Side-chain recognition between a minibinder and a HEPN AbiU2-like protein

A protein surface that mixes hydrocarbon, charge and exposed backbone poses a problem of compensation: a partner gains by covering nonpolar groups, but must repay each polar group that it deprives of water. The largely helical site examined here, on a HEPN AbiU2-like domain-containing protein from Vibrionaceae, was such a surface.

Target sequence: MDHRELTGRFSTLNKFFKSYFGYLALVDYCSEIDQSYLGLHPYTHINNTLLCDATIQWCKLFGTDSESTHWKKLVVDHEDFRRFLFQKTTHNQSEFRKYQLSMLEFRDKWVAHYESSFPHGSIPEFELALNSALALQDYLQMNKPEGYDYSGVVSVEGFGRSFGMALLDPLKHAIKT

Starting minibinder, 76 residues: MLEDWIGNLFQRVMSILNSAKRKNKKKGSNKEELEKIKKKRKKLKKKFRSKKMNKKELKKMAKELKKLIEMLKKLE

A model of the two together, with the target as the first chain:
């Protein structure tokens, strides 16, 4: 397992967690504000950007096999990881393939091509994206080579939520005045 | 704008449900109520997907989703 490639996967995972938990933190705070308030407009854009980035980062790891960052290009025993993944996410291969296709479609239609007519009800459920990203992180930590030096974050949720809260500081000040 | 925040509210509800299921797996006390909320969310999402909604319908949908969030907060 190449150290540079492993560091690249952890970096991609951290970008996913940062963007997704940042997205959730913005939704949590902004959902309590009157949706007609114009000061929310920049945060609607930022929130959409965070969800788009989470989709991109996830698809780099779990999307098509042609991705240079795909988990298959790093993990030695593919079937061992599949068993671990399906157990941790409580999904089978058929369910995960359907989800993978829905995430790739979302990336291609909304993230990459700016389809303005794409209904918001077509946004995939990110629960499986989160759980599969966590499973891959755990698997890589368990199977990292001896002597590999990687300083992870204590909590990926805490990391991403802190990022989101920092983004909200200007909005919080604007509402107080 | 409002339609954007409906999608976000669906994700927020599912995030809280996922967290609550992890905690409830250790305690076991709220399983039935969490399933009711999950079913209600699923029904609302199906309605949201079935046709384009006007502003009044979107405001009502947002109110229903916020109600689910408050119910989930009580279970924490």
């Amino acid at each position: 397992m190449d150290h540079r490639e492993l560091t690249g996967r952890f970096s991609t995972l951290n970008k996913f967690f940062k963007s997704y938990f940042g997205y959730l933190a913005l939704v949590d705070y902004c959902s309590e504000i009157d949706q007609s308030y114009l000061g929310l407009h920049p945060y609607t854009h930022i929130n959409n950007t965070l969800l788009c980035d989470a989709t991109i980062q996830w698809c780099k790891l779990f999307g098509t096999d042609s991705e240079s960052t795909h988990w298959k290009k790093l993990v030695v025993d593919h079937e061992d990881f599949r068993r671990f993944l399906f157990q941790k996410t409580t999904h089978n291969q058929s369910e995960f393939r359907k989800y993978q296709l829905s995430m790739l479609e979302f990336r291609d239609k909304w993230v990459a091509h700016y389809e303005s007519s794409f209904p918001h009800g077509s946004i995939p459920e990110f629960e499986l994206a989160l759980n599969s990203a966590l499973a891959l992180q755990d698997y890589l930590q368990m199977n990292k080579p001896e002597g590999y030096d990687y300083s992870g974050v204590v909590s990926v949720e805490g990391f991403g939520r802190s990022f989101g809260m920092a983004l909200l500081d200007p909005l919080k000040h604007a509402i107080k005045t | 704008m409002l339609e954007d925040w409906i999608g976000n509210l669906f994700q927020r509800v599912m995030s809280i449900l996922n967290s609550a299921k992890r905690k409830n797996k250790k305690k076991g006390s709220n399983k039935e109520e969490l399933e009711k909320i999950k079913k209600k969310r699923k029904k609302l999402k199906k309605k949201f997907r079935s046709k384009k909604m006007n502003k009044k319908e979107l405001k009502k949908m947002a109110k229903e989703l916020k109600k689910l969030i408050e119910m989930l907060k009580k279970l924490e």

All structures and binding effects described here were computed, and none was measured experimentally. Each candidate was made by editing the current lead, initially the starting binder, and edits were carried forward only when a candidate replaced it.

(1) The first candidate carried N8→E + S15→K + R49→L. On binder helix 1, N8 had hydrogen-bonded to target Y23 and touched V27, while S15 met target L24. On helix 2, R49 had bonded to the backbone of target G121. The candidate came out behind in the prediction. It could not be placed reliably on the target, leaving the cause unresolved.

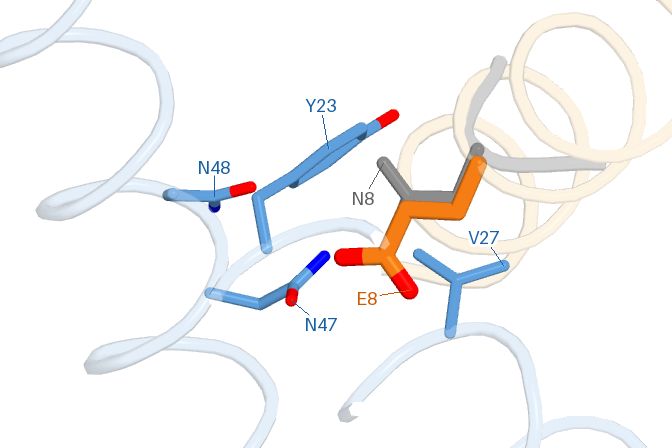
N8→E, laid onto the earlier design's pose near target Y23, V27, N47 and N48, with the old side chain gray, the new one orange and target residues blue. Each close-up shows one of several predicted models, with close polar atoms joined by dashes; a bond that most other predictions lack is treated as absent in the text.

(2) Next came W5→K + S15→E + L44→I. W5, on helix 1, had lain against target V27, C30 and N47 and hydrogen-bonded to Q35 and T44. S15 had touched target L24, whereas binder L44, on helix 2, had no lasting target contact. Computed binding went down. No dependable pose emerged; loss of the broad indole surface was a plausible but unisolated cause.

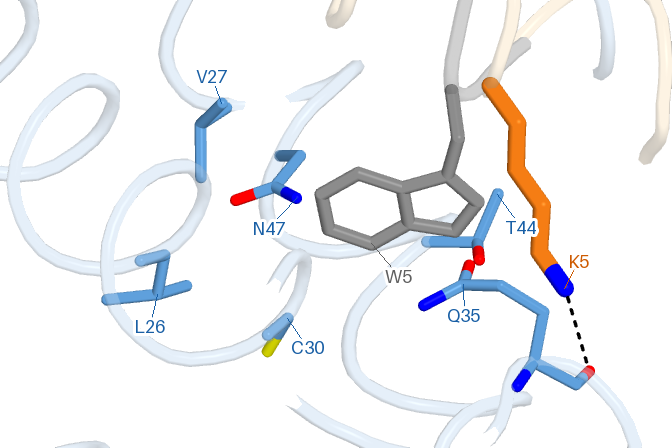
W5→K with target V27, C30, Q35, T44 and N47.

(3) E3→N + N18→H altered opposite ends of helix 1, where E3 had touched target H120 and N18 target E127. The prediction was essentially unchanged. The placement was uncertain, so the new contacts could not be assigned.

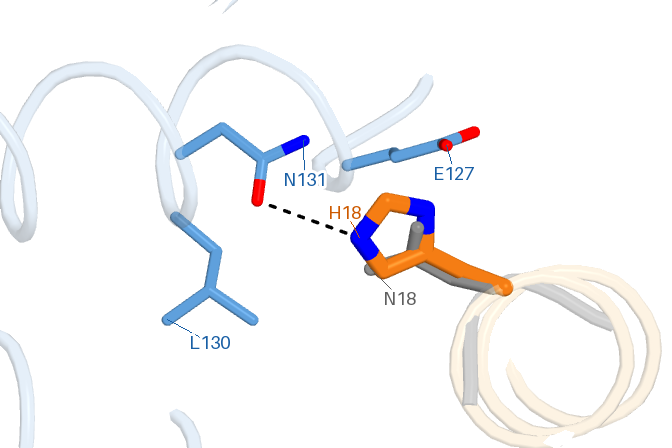
N18→H with target E127, L130 and N131.

(4) N8→E was then made alone, replacing the amide that had bonded to target Y23 beside V27. This edit was predicted to impair binding. Although no reliable pose was obtained, the result suggested that a longer, charged side chain was poorly accommodated against these largely nonpolar neighbors.

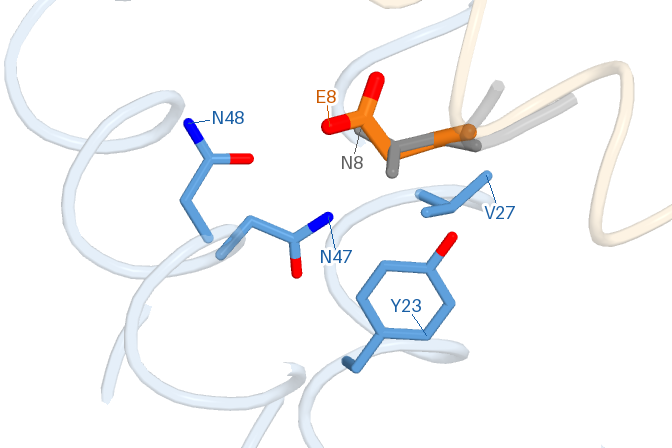
N8→E with target Y23, V27, N47 and N48.

(5) E3→W + K66→R changed a contact with target H120 and, on helix 3, a hydrogen bond to the backbone of target S31. The candidate scored level with the current lead. Both replacements kept their predecessors' contacts, and the added bulk apparently found nothing further to engage.

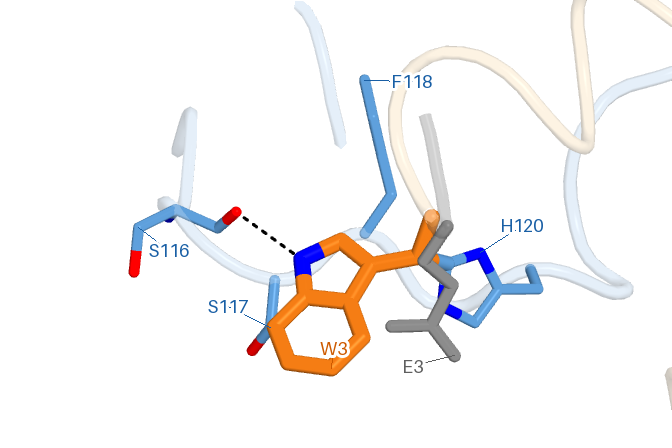
E3→W with target S116, S117, F118 and H120.

(6) In L2→F + R12→S + K45→Y, the old leucine had touched target Q35. R12, on helix 1, had rested on target V27 and formed a salt bridge with D28, while K45, on helix 2, paired with target E125. Computed binding stayed about the same. Removing both cations thus carried no evident net cost, though the pose was uncertain and opposing effects could have cancelled.

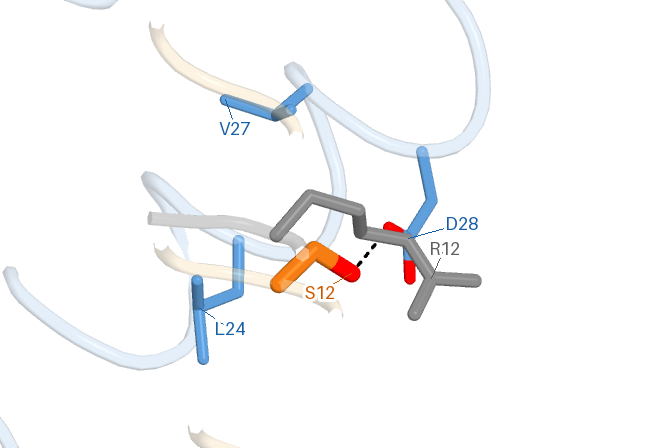
R12→S with target L24, V27 and D28.

(7) L9→F enlarged a helix 1 residue that had only grazed target S31. The candidate came out ahead in the prediction and became the current lead. F9 lay against target V27, S31 and Q35, probably filling space that leucine had left open. Binder K66 moved its backbone hydrogen bond from target S31 to I33 and reached Q35, while binder W5 lost its bond to target Q35.

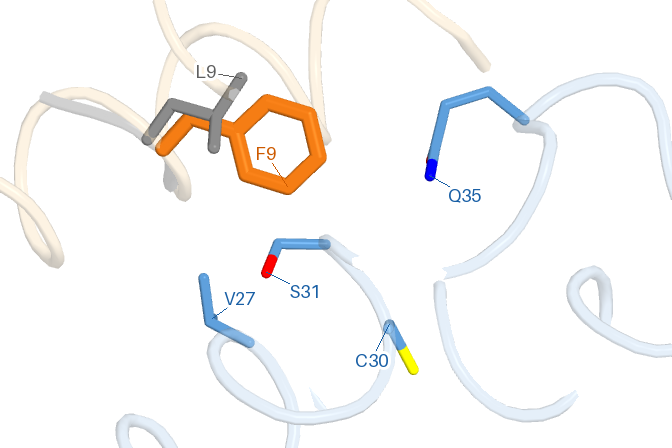
L9→F with target V27, C30, S31 and Q35.

(8) K51→E reversed the charge of a binder loop residue that had brushed target H120. The prediction showed no appreciable change. E51 made no persistent target contact, consistent with a peripheral position.

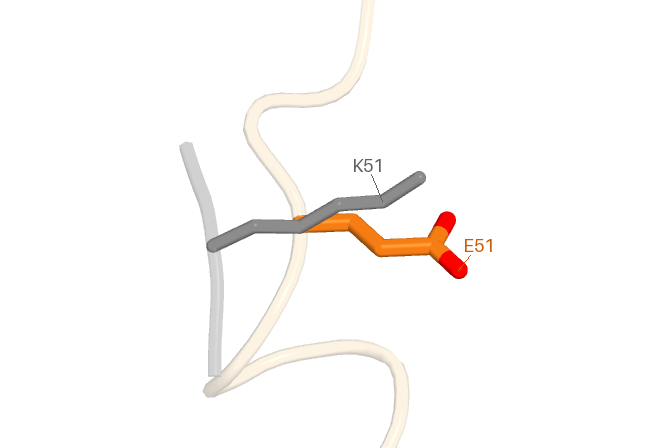
K51→E, with no target residue near enough to be drawn.

(9) R12→L + S15→F edited successive turns of helix 1. R12 had touched target V27 and paired with D28, but also lay near the positive target R161; S15 had met only target L24. Computed binding went up sharply, and both edits entered the current lead. L12 retained contact with target V27 and D28, while F15 spanned target F21, L24 and L130. Binder D4 gained a hydrogen bond to target H120, and binder W5 lost its packing against target V27 and T44. Covering a hydrophobic patch and relieving charge repulsion probably outweighed the lost salt bridge, although the two edits' shares were not separated.

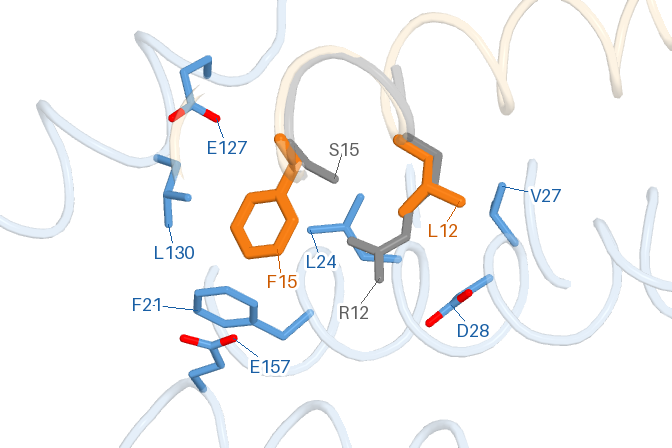
R12→L + S15→F with target F21, L24, V27, D28 and L130.

(10) N18→R replaced an amide that by now hydrogen-bonded to target E127. The candidate was inferior by the score. Yet R18 formed a salt bridge with target E127 and a hydrogen bond to N131, and binder D4 and W5 also gained contacts. These contacts did not explain the decline; the cost of desolvating and ordering arginine was one possibility.

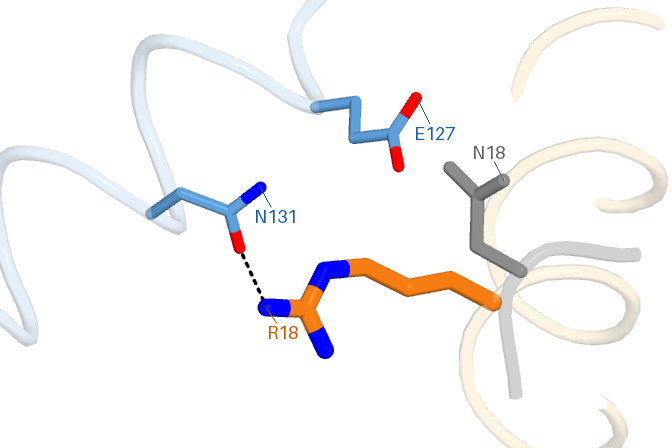
N18→R with target E127 and N131.

(11) G7→S + M14→L + K45→R involved helices 1 and 2. G7 had scarcely reached target Y23, M14 had touched target E127, and K45 had paired with target E125. The combination was predicted to improve binding and became the current lead. S7 made only glancing contacts, L14 covered target E125 as well as E127, and R45 kept the salt bridge while bonding to the backbone of target I123. Guanidinium can serve several acceptors at once, which may have helped, but no edit was tested alone.

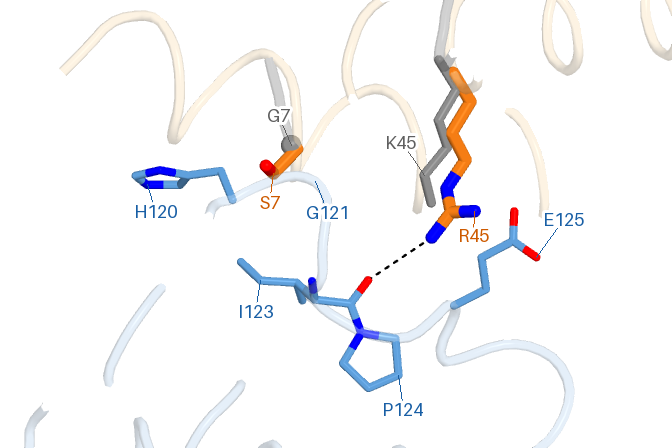
K45→R + G7→S with target H120, G121, I123, P124 and E125.

(12) F15→E put a carboxylate where the ring had met target F21, L24 and L130. The candidate scored below the current lead. Of those partners, E15 kept only L24. Binder Q11 lost its bond to the backbone of target P124, binder N18 switched from target E127 to N131, and binder R22 reached target L134. This single edit supported the inference that position 15 contributed through nonpolar burial.

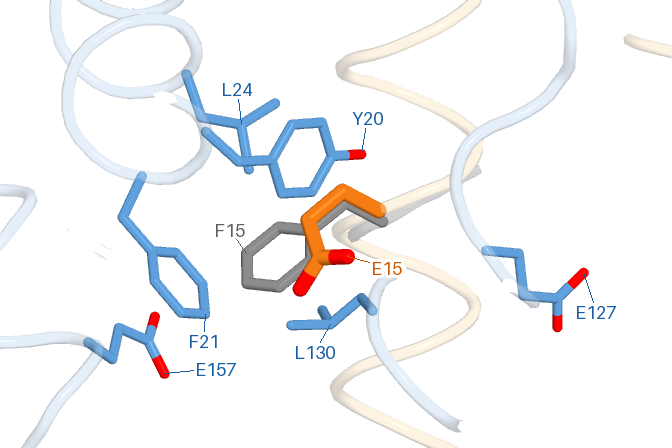
F15→E with target Y20, F21, L24, L130 and E157.

(13) S7→A + Q11→D + L14→T shortened three side chains along helix 1. S7 had skimmed target Y23, H120 and I123, and L14 had covered target E125 and E127. Q11 had lain against target Y23 and F126 while bonding to the backbone of P124 and F126. Computed binding went down steeply. D11 bonded to target Y23 and the F126 backbone but no longer to P124; T14 retained only target E127, and A7 remained marginal. Aspartate lacks glutamine's reach and hydrogen-bond donor, a likely but unisolated part of the loss.

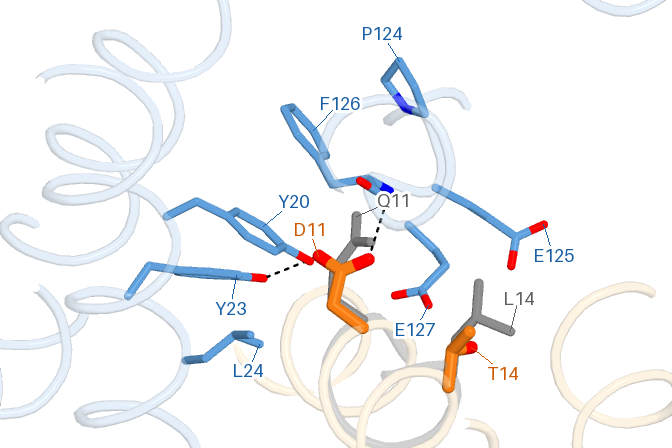
Q11→D + L14→T with target Y23, P124, E125, F126 and E127.

(14) D4→N + Q11→F exchanged the same backbone-bonding glutamine, together with a helix 1 aspartate that had touched target T44 and bonded to H120. The candidate came out far behind in the prediction. N4 bonded instead to target N48. F11 contacted target Y23, L51, I123, P124 and F126, but made no hydrogen bonds. Wider packing apparently could not repay the unsatisfied backbone groups, although the edit at position 4 may also have contributed.

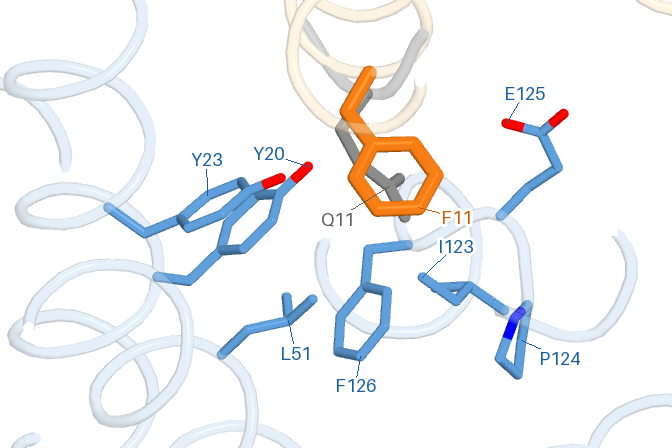
Q11→F with target Y23, L51, I123, P124 and F126.

(15) N18→R + R45→Y replaced the amide bonded to target E127 and the arginine that had engaged target E125 and the I123 backbone. The pair was predicted to impair binding severely. R18 touched target E127 and bonded to N131, Y45 only grazed its target neighbors, and binder Q11 lost its packing against target F126. The decline exceeded that for N18→R on an earlier lead, suggesting an added cost from losing R45. Tyrosine had, however, replaced lysine here without net loss in candidate 6, among different edits.

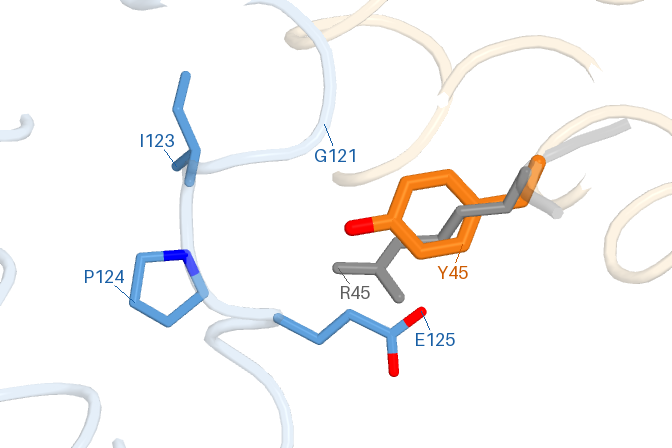
R45→Y with target G121, I123, P124 and E125.

The best design was candidate 11, which had accumulated G7→S + L9→F + R12→L + M14→L + S15→F + K45→R. It scored far above the starting binder, and its interface was predicted with confidence.

Final sequence: MLEDWISNFFQLVLFILNSAKRKNKKKGSNKEELEKIKKKRKKLRKKFRSKKMNKKELKKMAKELKKLIEMLKKLE

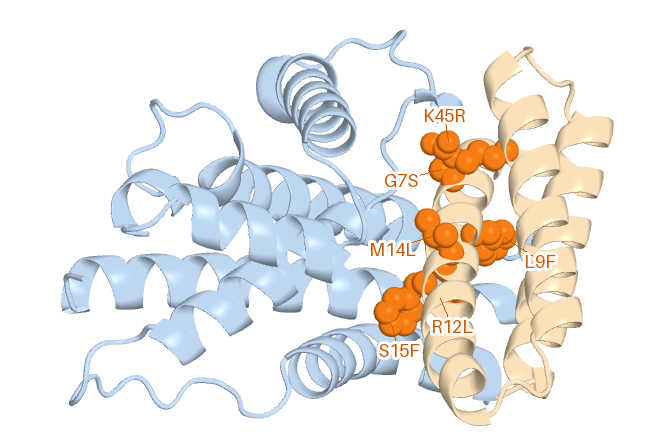
The final complex, with the target pale blue, the binder pale orange and side chains that differ from the start shown as orange spheres.

The predictions favored an interface carried mainly by binder helix 1, with nonpolar side chains at positions 9, 12 and 15. Phenylalanine suited both the surface around target V27, S31 and Q35 and the patch formed by target F21, L24 and L130, with leucine between them. Binder W5 extended this face, and L14 lay over target E125 and E127. Neutral amides were favored at binder N8 for target Y23, at Q11 for the target backbone at P124 and F126, and at N18 for target E127. Binder D4 bonded to target H120, while R41 and R45 on helix 2 supplied cations to target E125.

The predictions disfavored glutamate at binder positions 8 and 15 and arginine at 18, each tested alone, as well as combinations that removed W5, Q11 or R45. Neither an extra salt bridge nor wider contact assured a computed gain. The favored binder covered the target's hydrophobic patches while keeping its exposed backbone hydrogen-bonded.